Interviewer: The target is a winged helix-turn-helix domain-containing protein from Bacteroidota: MREFIARVRVIFRRNEEKARYSSPQSAQIIIAGLEIDVDKRKVMLRGERIELSPREFELIVLLASNPCRSYSRKQLLSLVWGYDFEGYEHTVNTRINRLRGKIETDVSSPTFILTTWGIGYRFNEEL

The starting nanobody, numbered sequentially like the target, is: QVQLQESGGGLVQAGGSLRLSCAASGNIVFLLPLGWYRQAPGKEREFVAAISLTGITNYADSVKGRFTISRDNAKNTVYLQMNSLKPEDTAVYYCASGGGLYWGQGTQVTVSS

Structure prediction before any mutation:
């Protein structure tokens, strides 16, 4: 947990410094065989390239960047879609289901994208 | 913490154009959607446009075809190009991150007849 958060913060500090020096460094998230390169929009799982739709990619980036945090569906609409119009929360469930279908070995027993019952979804902090 | 700073507001004649900019700074800001909301006097703040991390755009029906949102991820800056402006577009325009998790201070746009 703490090492993951520190690695994410280091990447973002370098990106801010990059504004002055045109650095090629990218934001990366690496957890338990899952590797996310934000700039290249590339996801690897245990060495295999995983093809995600734009929305699936955006969801996993947000969730994996804050594994300790549970997000409600309304929060995910705001944080990923950029709006929180009433009645659109089902879209979140659809995208989570599709994302799980691509990265979970068993969608009925997910290990990366967990449900926080009564709240919404979170990335597993114990990987 | 995310900080948002708008610029580019002003007075413009009906039918004219204006371009708003919003510089975003802070941790993880470029992972979030960026967008614009507006608030006319005596009215509630309303959604105008948003652009996601990967460039997916959404517009309110009232501005579709006239306004264009874009973002420069290297500069963490979002732009709103406003064409064919109408007096009804007069409002304070707010930059937003995360669909309203973070807000700028707003910039006034006034469209005269």
């Amino acid at each position: 947990m703490r090492e993951f958060i520190a690695r994410v913060r280091v990447i973002f500090r370098r990106n801010e410094e990059k504004a002055r020096y045109s650095s090629p460094q990218s934001a990366q998230i690496i957890i338990a065989g899952l590797e996310i390169d934000v700039d290249k929009r590339k996801v690897m799982l245990r060495g295999e390239r995983i093809e995600l739709s734009p929305r699936e990619f955006e969801l996993i980036v947000l969730l994996a960047s804050n594994p300790c945090r549970s997000y409600s569906r309304k929060q995910l609409l705001s944080l990923v879609w950029g709006y929180d119009f009433e009645g659109y929360e089902h879209t979140v469930n659809t995208r989570i289901n599709r994302l799980r279908g691509k990265i979970e070995t068993d969608v009925s027993s997910p290990t990366f994208i967990l449900t926080t019952w009564g709240i919404g979804y979170r990335f597993n902090e114990e990987l | 913490q995310v900080q948002l700073q708008e610029s580019g507001g002003g007075l413009v004649q009906a039918g004219g154009s204006l371009r708003l900019s919003c510089a975003a700074s802070g941790n993880i800001v470029f992972l979030l959607p960026l967008g614009w909301y507006r608030q006319a006097p005596g009215k509630e703040r309303e959604f105008v446009a948003a652009i996601s991390l990967t460039g997916i755009t959404n517009y309110a029906d009232s501005v579709k075809g006239r306004f264009t949102i874009s973002r420069d991820n290297a500069k963490n800056t979002v732009y709103l190009q406003m064409n064919s402006l109408k007096p009804e577009d007069t409002a304070v325009y707010y930059c937003a991150s995360g669909g309203g998790l973070y807000w700028g201070q707003g910039t006034q746009v006034t469209v005269s007849s």

Designer: All structures and effects on binding here are a model's predictions, presumably reasonable but not measured.

Interviewer: What does N27H+T54D do? Binder N27 in CDR1 has no steady contact, while T54 in CDR2 hydrogen-bonds to target R41 and E58.

Designer: By the model, the variant is far less likely to bind and has no reliable pose. Aspartate may be repelled by E58, though either substitution could be responsible.

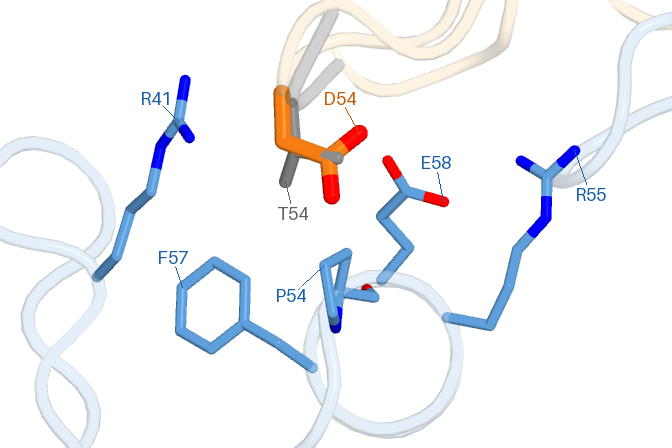
T54D on the reference pose near target R41 and E58, with the old side chain gray, the new one orange and target residues blue. Here and below, any dashes link polar atoms that lie close in one sampled model; the text follows the consensus of the predictions, so the two can differ.

Interviewer: And L31F+T54R? L31 in CDR1 lies against target F12, V38 and V61.

Designer: Predicted binding becomes much less likely, with no trustworthy placement. Both side chains grow, so crowding is plausible, and arginine also loses threonine's hydroxyl.

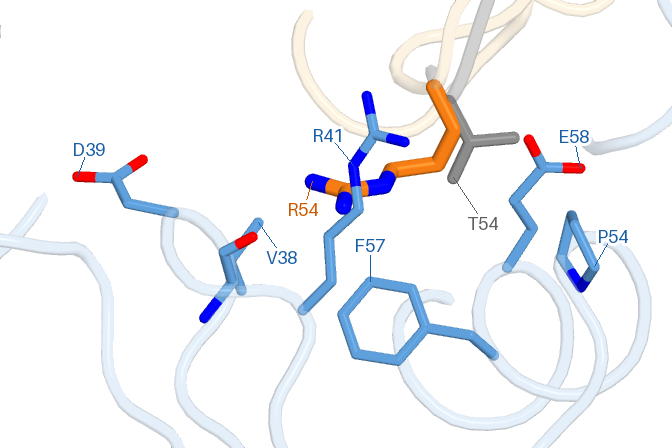
T54R on the reference pose near target D39, R41 and E58.

Interviewer: What about I28H+I56V? I28 in CDR1 touches target F12, and I56 in CDR2 meets target P54 and R55.

Designer: The model rates this far less likely to bind and cannot place it. Histidine adds polarity and valine removes a carbon, so either may weaken nonpolar packing.

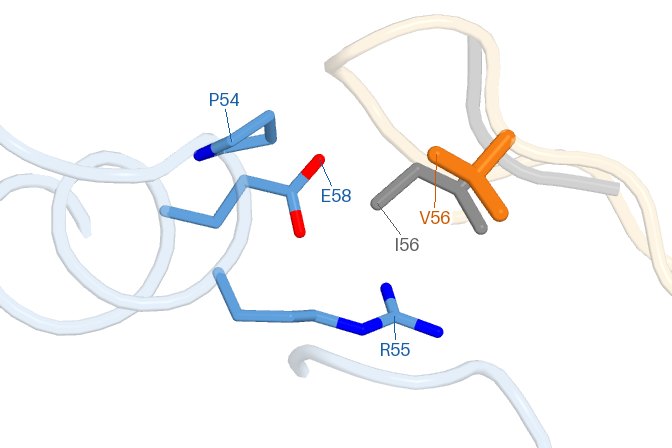
I56V on the reference pose near target P54 and R55.

Interviewer: In N58D+G99L, CDR2's N58 rests on target Y83, and CDR3's G99 makes a backbone hydrogen bond with target S78.

Designer: The modelled chance of binding falls sharply, and the pose is uncertain. The new charge or the added bulk could be the cause.

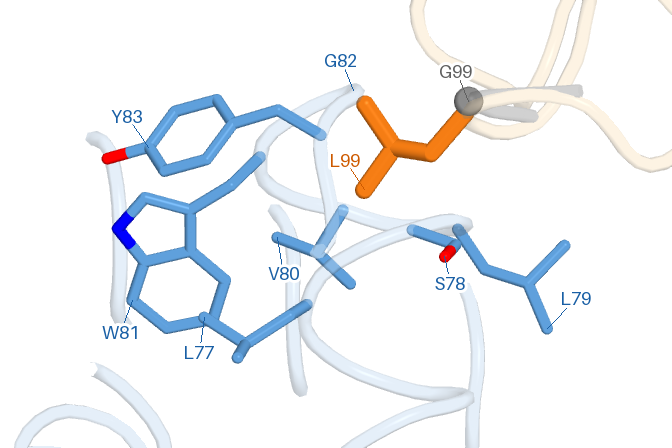
G99L on the reference pose near target S78, L79 and Y83.

Interviewer: How does L101Q fare? This CDR3 leucine sits against target L79.

Designer: It is much less likely to bind, by the model. No clear pose emerges, perhaps because this arrangement depends on the two leucines meeting and a polar amide is a poor replacement.

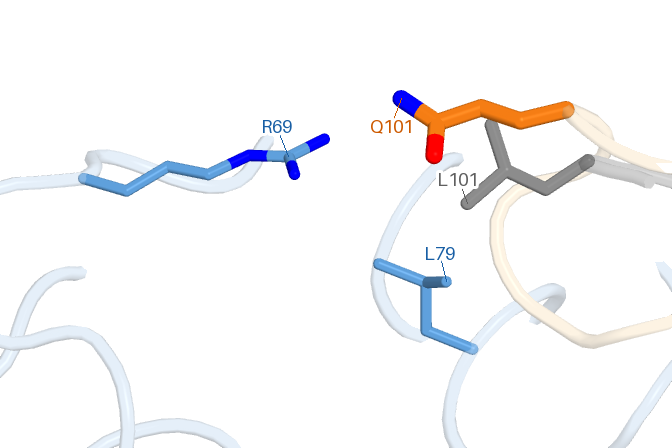
L101Q on the reference pose near target R69 and L79.

Interviewer: Take I56L+G98N. I56 contacts target P54 and R55, while G98 in CDR3 only grazes target S78 and L79.

Designer: The prediction makes binding far less likely, without a dependable pose. Leucine keeps the nonpolar character, so I suspect the loss of glycine's flexibility, but the two aren't separated.

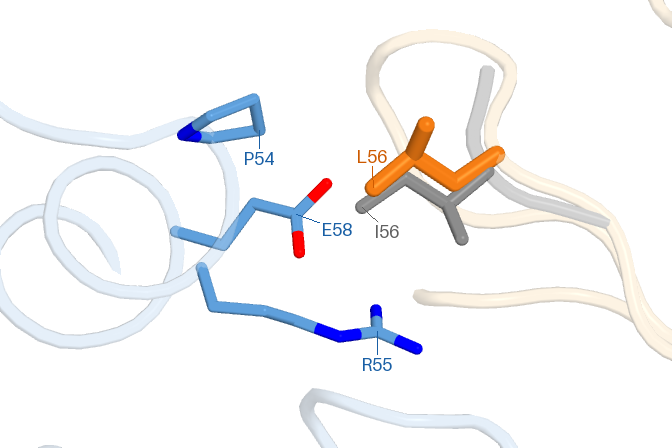
I56L on the reference pose near target P54 and R55.

Interviewer: And L32R+G99F? L32 in CDR1 brushes target L62 and L79, and G99 bonds to target S78.

Designer: This is far less likely to bind, and the model finds no convincing pose. A charge among leucines could be costly, as could a ring replacing glycine.

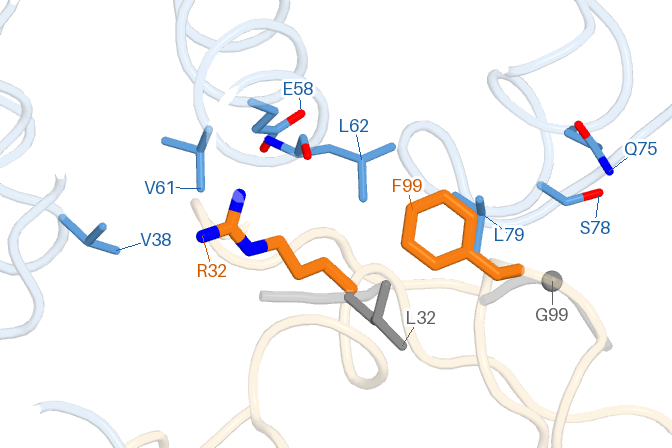
L32R+G99F on the reference pose near target L62, S78 and L79.

Interviewer: What of F30V+G98Y? F30 in CDR1 leans on target F12 and A27, and G98 lightly touches target S78 and L79.

Designer: Binding is predicted to be much less likely, with the placement unresolved. Removing one ring may cost packing, while adding the other may crowd CDR3.

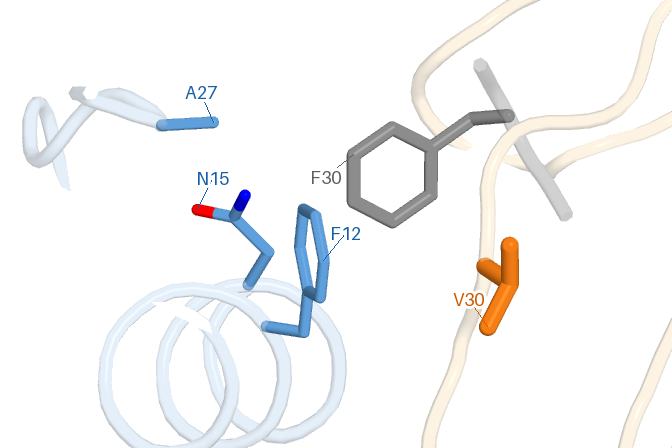
F30V on the reference pose near target F12 and A27.

Interviewer: What does G99L do alone, at the backbone bond to target S78?

Designer: By the model, it is far less likely to bind, with no reliable pose. So leucine here is enough to do the damage without N58D, probably through its bulk.

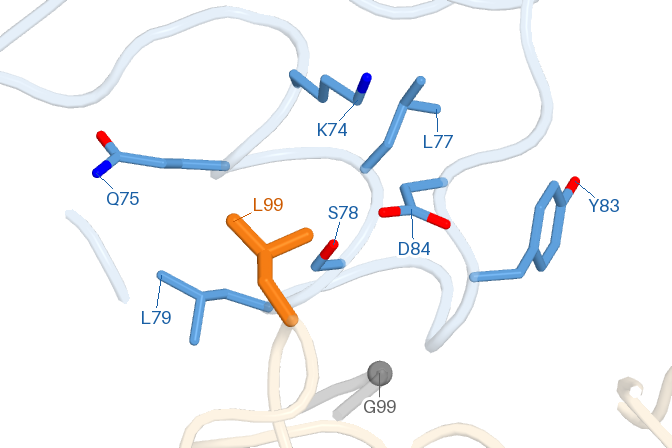
G99L on the reference pose near target S78 and L79.

Interviewer: And G100L? That CDR3 glycine has no lasting target contact.

Designer: The model finds binding much less likely and settles on no pose. The contacts don't explain this, although the loop's shape may change.

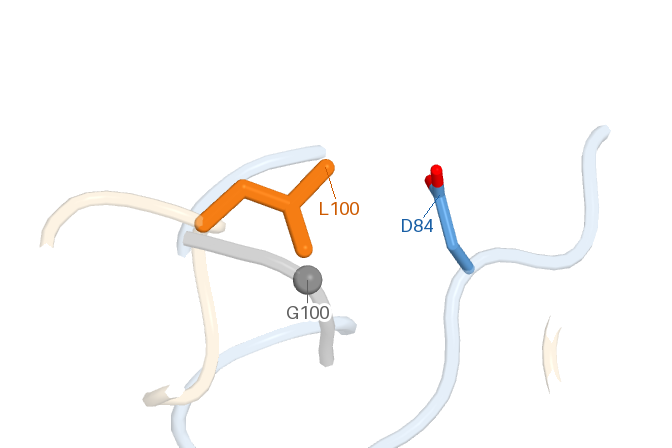
G100L near target D84.

Interviewer: How about G99A, adding a methyl where the binder meets target S78?

Designer: It too is predicted far less likely to bind, with no credible pose. The starting arrangement seems to need glycine's small size or backbone freedom here.

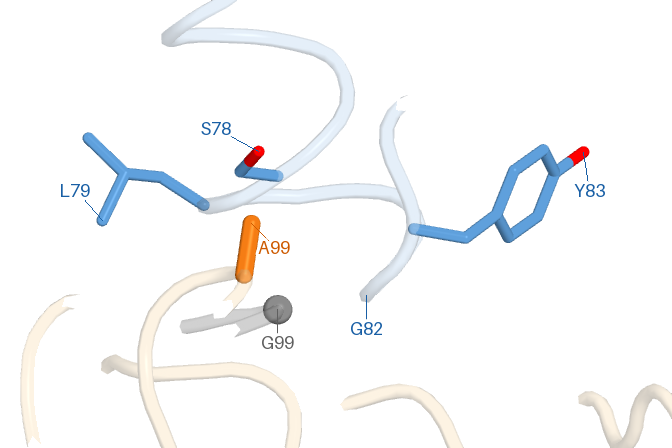
G99A on the reference pose near target S78 and L79.

Interviewer: F30G removes the ring that contacts target F12 and A27. What follows?

Designer: A much lower chance of binding, by the model, and no dependable placement. Lost aromatic packing or a floppier CDR1 could account for it. The starting design remains the reference.

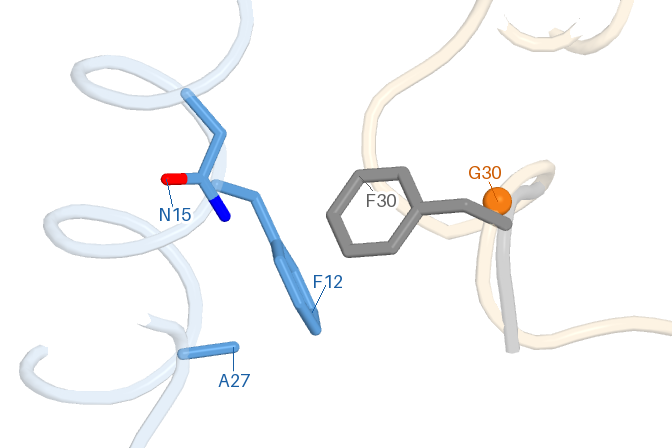
F30G on the reference pose near target F12 and A27.

Interviewer: Consider P33N+G100L. P33 in CDR1 lies along target L79, V80, W81 and G82, while G100 makes no steady contact.

Designer: The variant is far more likely to bind, by the model, and becomes the reference. The pose shifts. N33 hydrogen-bonds to the backbone of target V80 and touches G82, while L100 meets target F4. Binder V29 gains target L62 and L79, and F30 gains L79. Binder L31 leaves target V38 and V61, and framework F47 leaves target F85.

Unlike proline, asparagine can donate a hydrogen bond, which may anchor the new pose. G100L alone lowers predicted binding, so P33N matters here, but whether it would suffice alone is unknown.

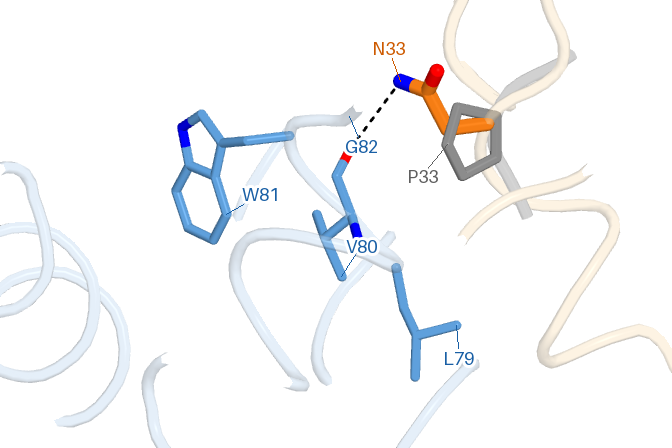
P33N, with the old binder laid onto the new pose, near target L79, V80, W81 and G82.

Interviewer: What about L32I? In this reference, L32 sits against target L62.

Designer: The model makes it more likely to bind, so it is carried forward as the reference. I32 keeps L62 and adds target E58 and V80, while binder L53 gains contact with E58. Isoleucine branches closer to the backbone, which probably fills this space between the target's helices better.

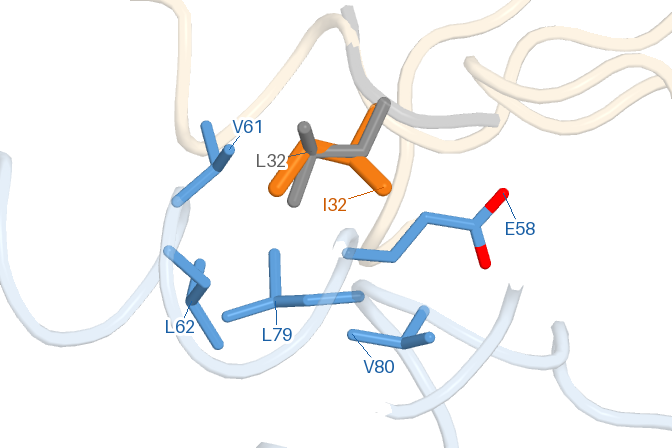
L32I near target E58, L62 and V80.

Interviewer: And L101P? L101 now only skims target F12.

Designer: It is about as likely to bind, by the model, so the reference stays. P101 has no steady contact and the pose shifts, with binder N33 gaining target G82 and L100 losing its current partner, target Y83. Position 101 seems to matter less now that it is away from target L79.

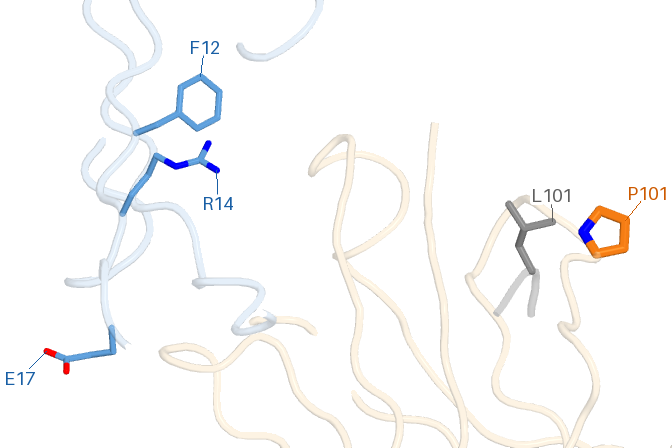
L101P near target F12, R14 and E17.

Interviewer: Take I32L+T54N. I32 touches target E58, L62 and V80. T54 contacts target P54 and hydrogen-bonds to R41 through its backbone and to E58 through both backbone and side chain.

Designer: Predicted binding is far less likely, and neither substitution is kept. In a shifted pose, L32 touches only target V61 and L62. N54 keeps P54 and the backbone bond to E58, but loses R41 and the side-chain bond. Binder L53 also loses target E58, and L100 loses Y83. Undoing the isoleucine gain probably explains part of the drop, and the broken hydrogen bonds may explain the rest.

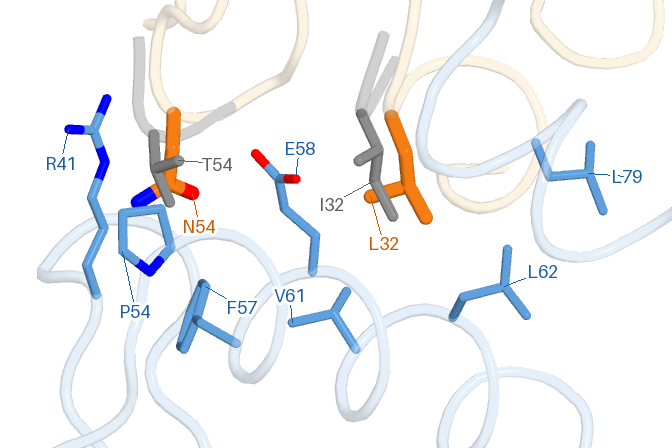
I32L+T54N near target R41, P54, E58, V61 and L62.

Interviewer: What happens with I56L+G99S? I56 still contacts target P54 and R55, and G99 bonds to target S78.

Designer: The modelled likelihood of binding hardly changes, and the reference stands. L56 keeps both partners, while S99 trades the S78 bond for contact with target F12. Binder N33 gains a bond to target W81's backbone, Y37 and E44 reach target M1 and R2, and L100 loses Y83. These changes may offset each other, and this design evidently has room for a small side chain at 99.

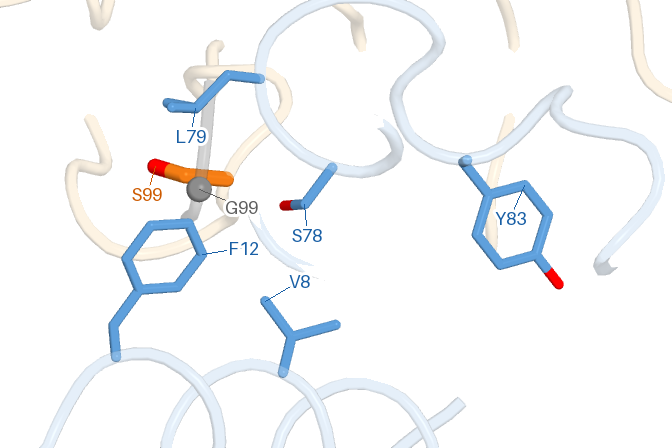
G99S near target F12, S78 and L79.

Interviewer: And F30H+L100N? F30 rests on target F12 and L79, and L100 on target Y83.

Designer: By the model, it is about equally likely to bind, so neither is adopted. The pose shifts and H30 only grazes L79. N100 hydrogen-bonds to target D84, and binder G98 gains a backbone bond to target S78. New polar contacts may compensate for the lost packing.

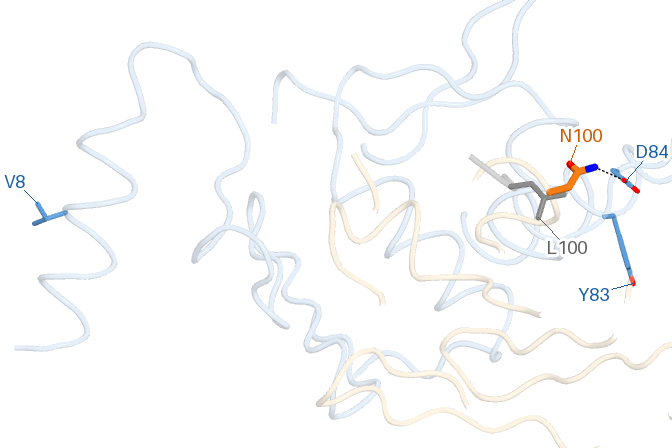
L100N near target V8, Y83 and D84.

Interviewer: Which design comes out best, and what does this target want?

Designer: The best carries L32I+P33N+G100L. It has a confident predicted interface and is far more likely to bind than the start, by the model. Its sequence is: QVQLQESGGGLVQAGGSLRLSCAASGNIVFLINLGWYRQAPGKEREFVAAISLTGITNYADSVKGRFTISRDNAKNTVYLQMNSLKPEDTAVYYCASGGLLYWGQGTQVTVSS

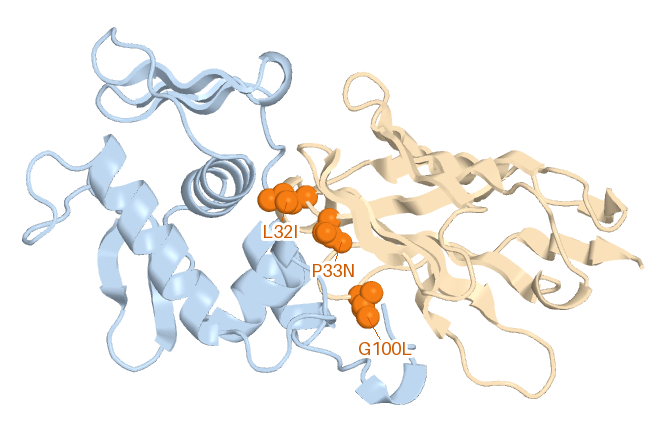
The whole final complex, with the target pale blue, the binder pale orange and side chains that differ from the start as orange spheres.

The predictions favor a nonpolar CDR1 surface, with binder I28 on target Q25, V38 and V61, V29 and F30 on L79, and isoleucine rather than leucine at 32 against E58, L62 and V80. Beside it, they favor asparagine at 33, bonding to target V80's backbone.

In CDR2, they favor small hydroxyl side chains, with S52 and T54 bonding to target E58 and T54's backbone holding R41. Nonpolar L53 covers target V38 and E58, and isoleucine or leucine at 56 covers P54 and R55. In CDR3, they favor glycine or serine at 99, while 100 accepts leucine against target Y83 or, alongside H30, asparagine bonding to D84.

The predictions argue against replacing T54 or putting a charge at 32, though those substitutions appear only in pairs. Bulk at 99, glycine at 30 and glutamine at 101 are also disfavored, at least in the starting pose.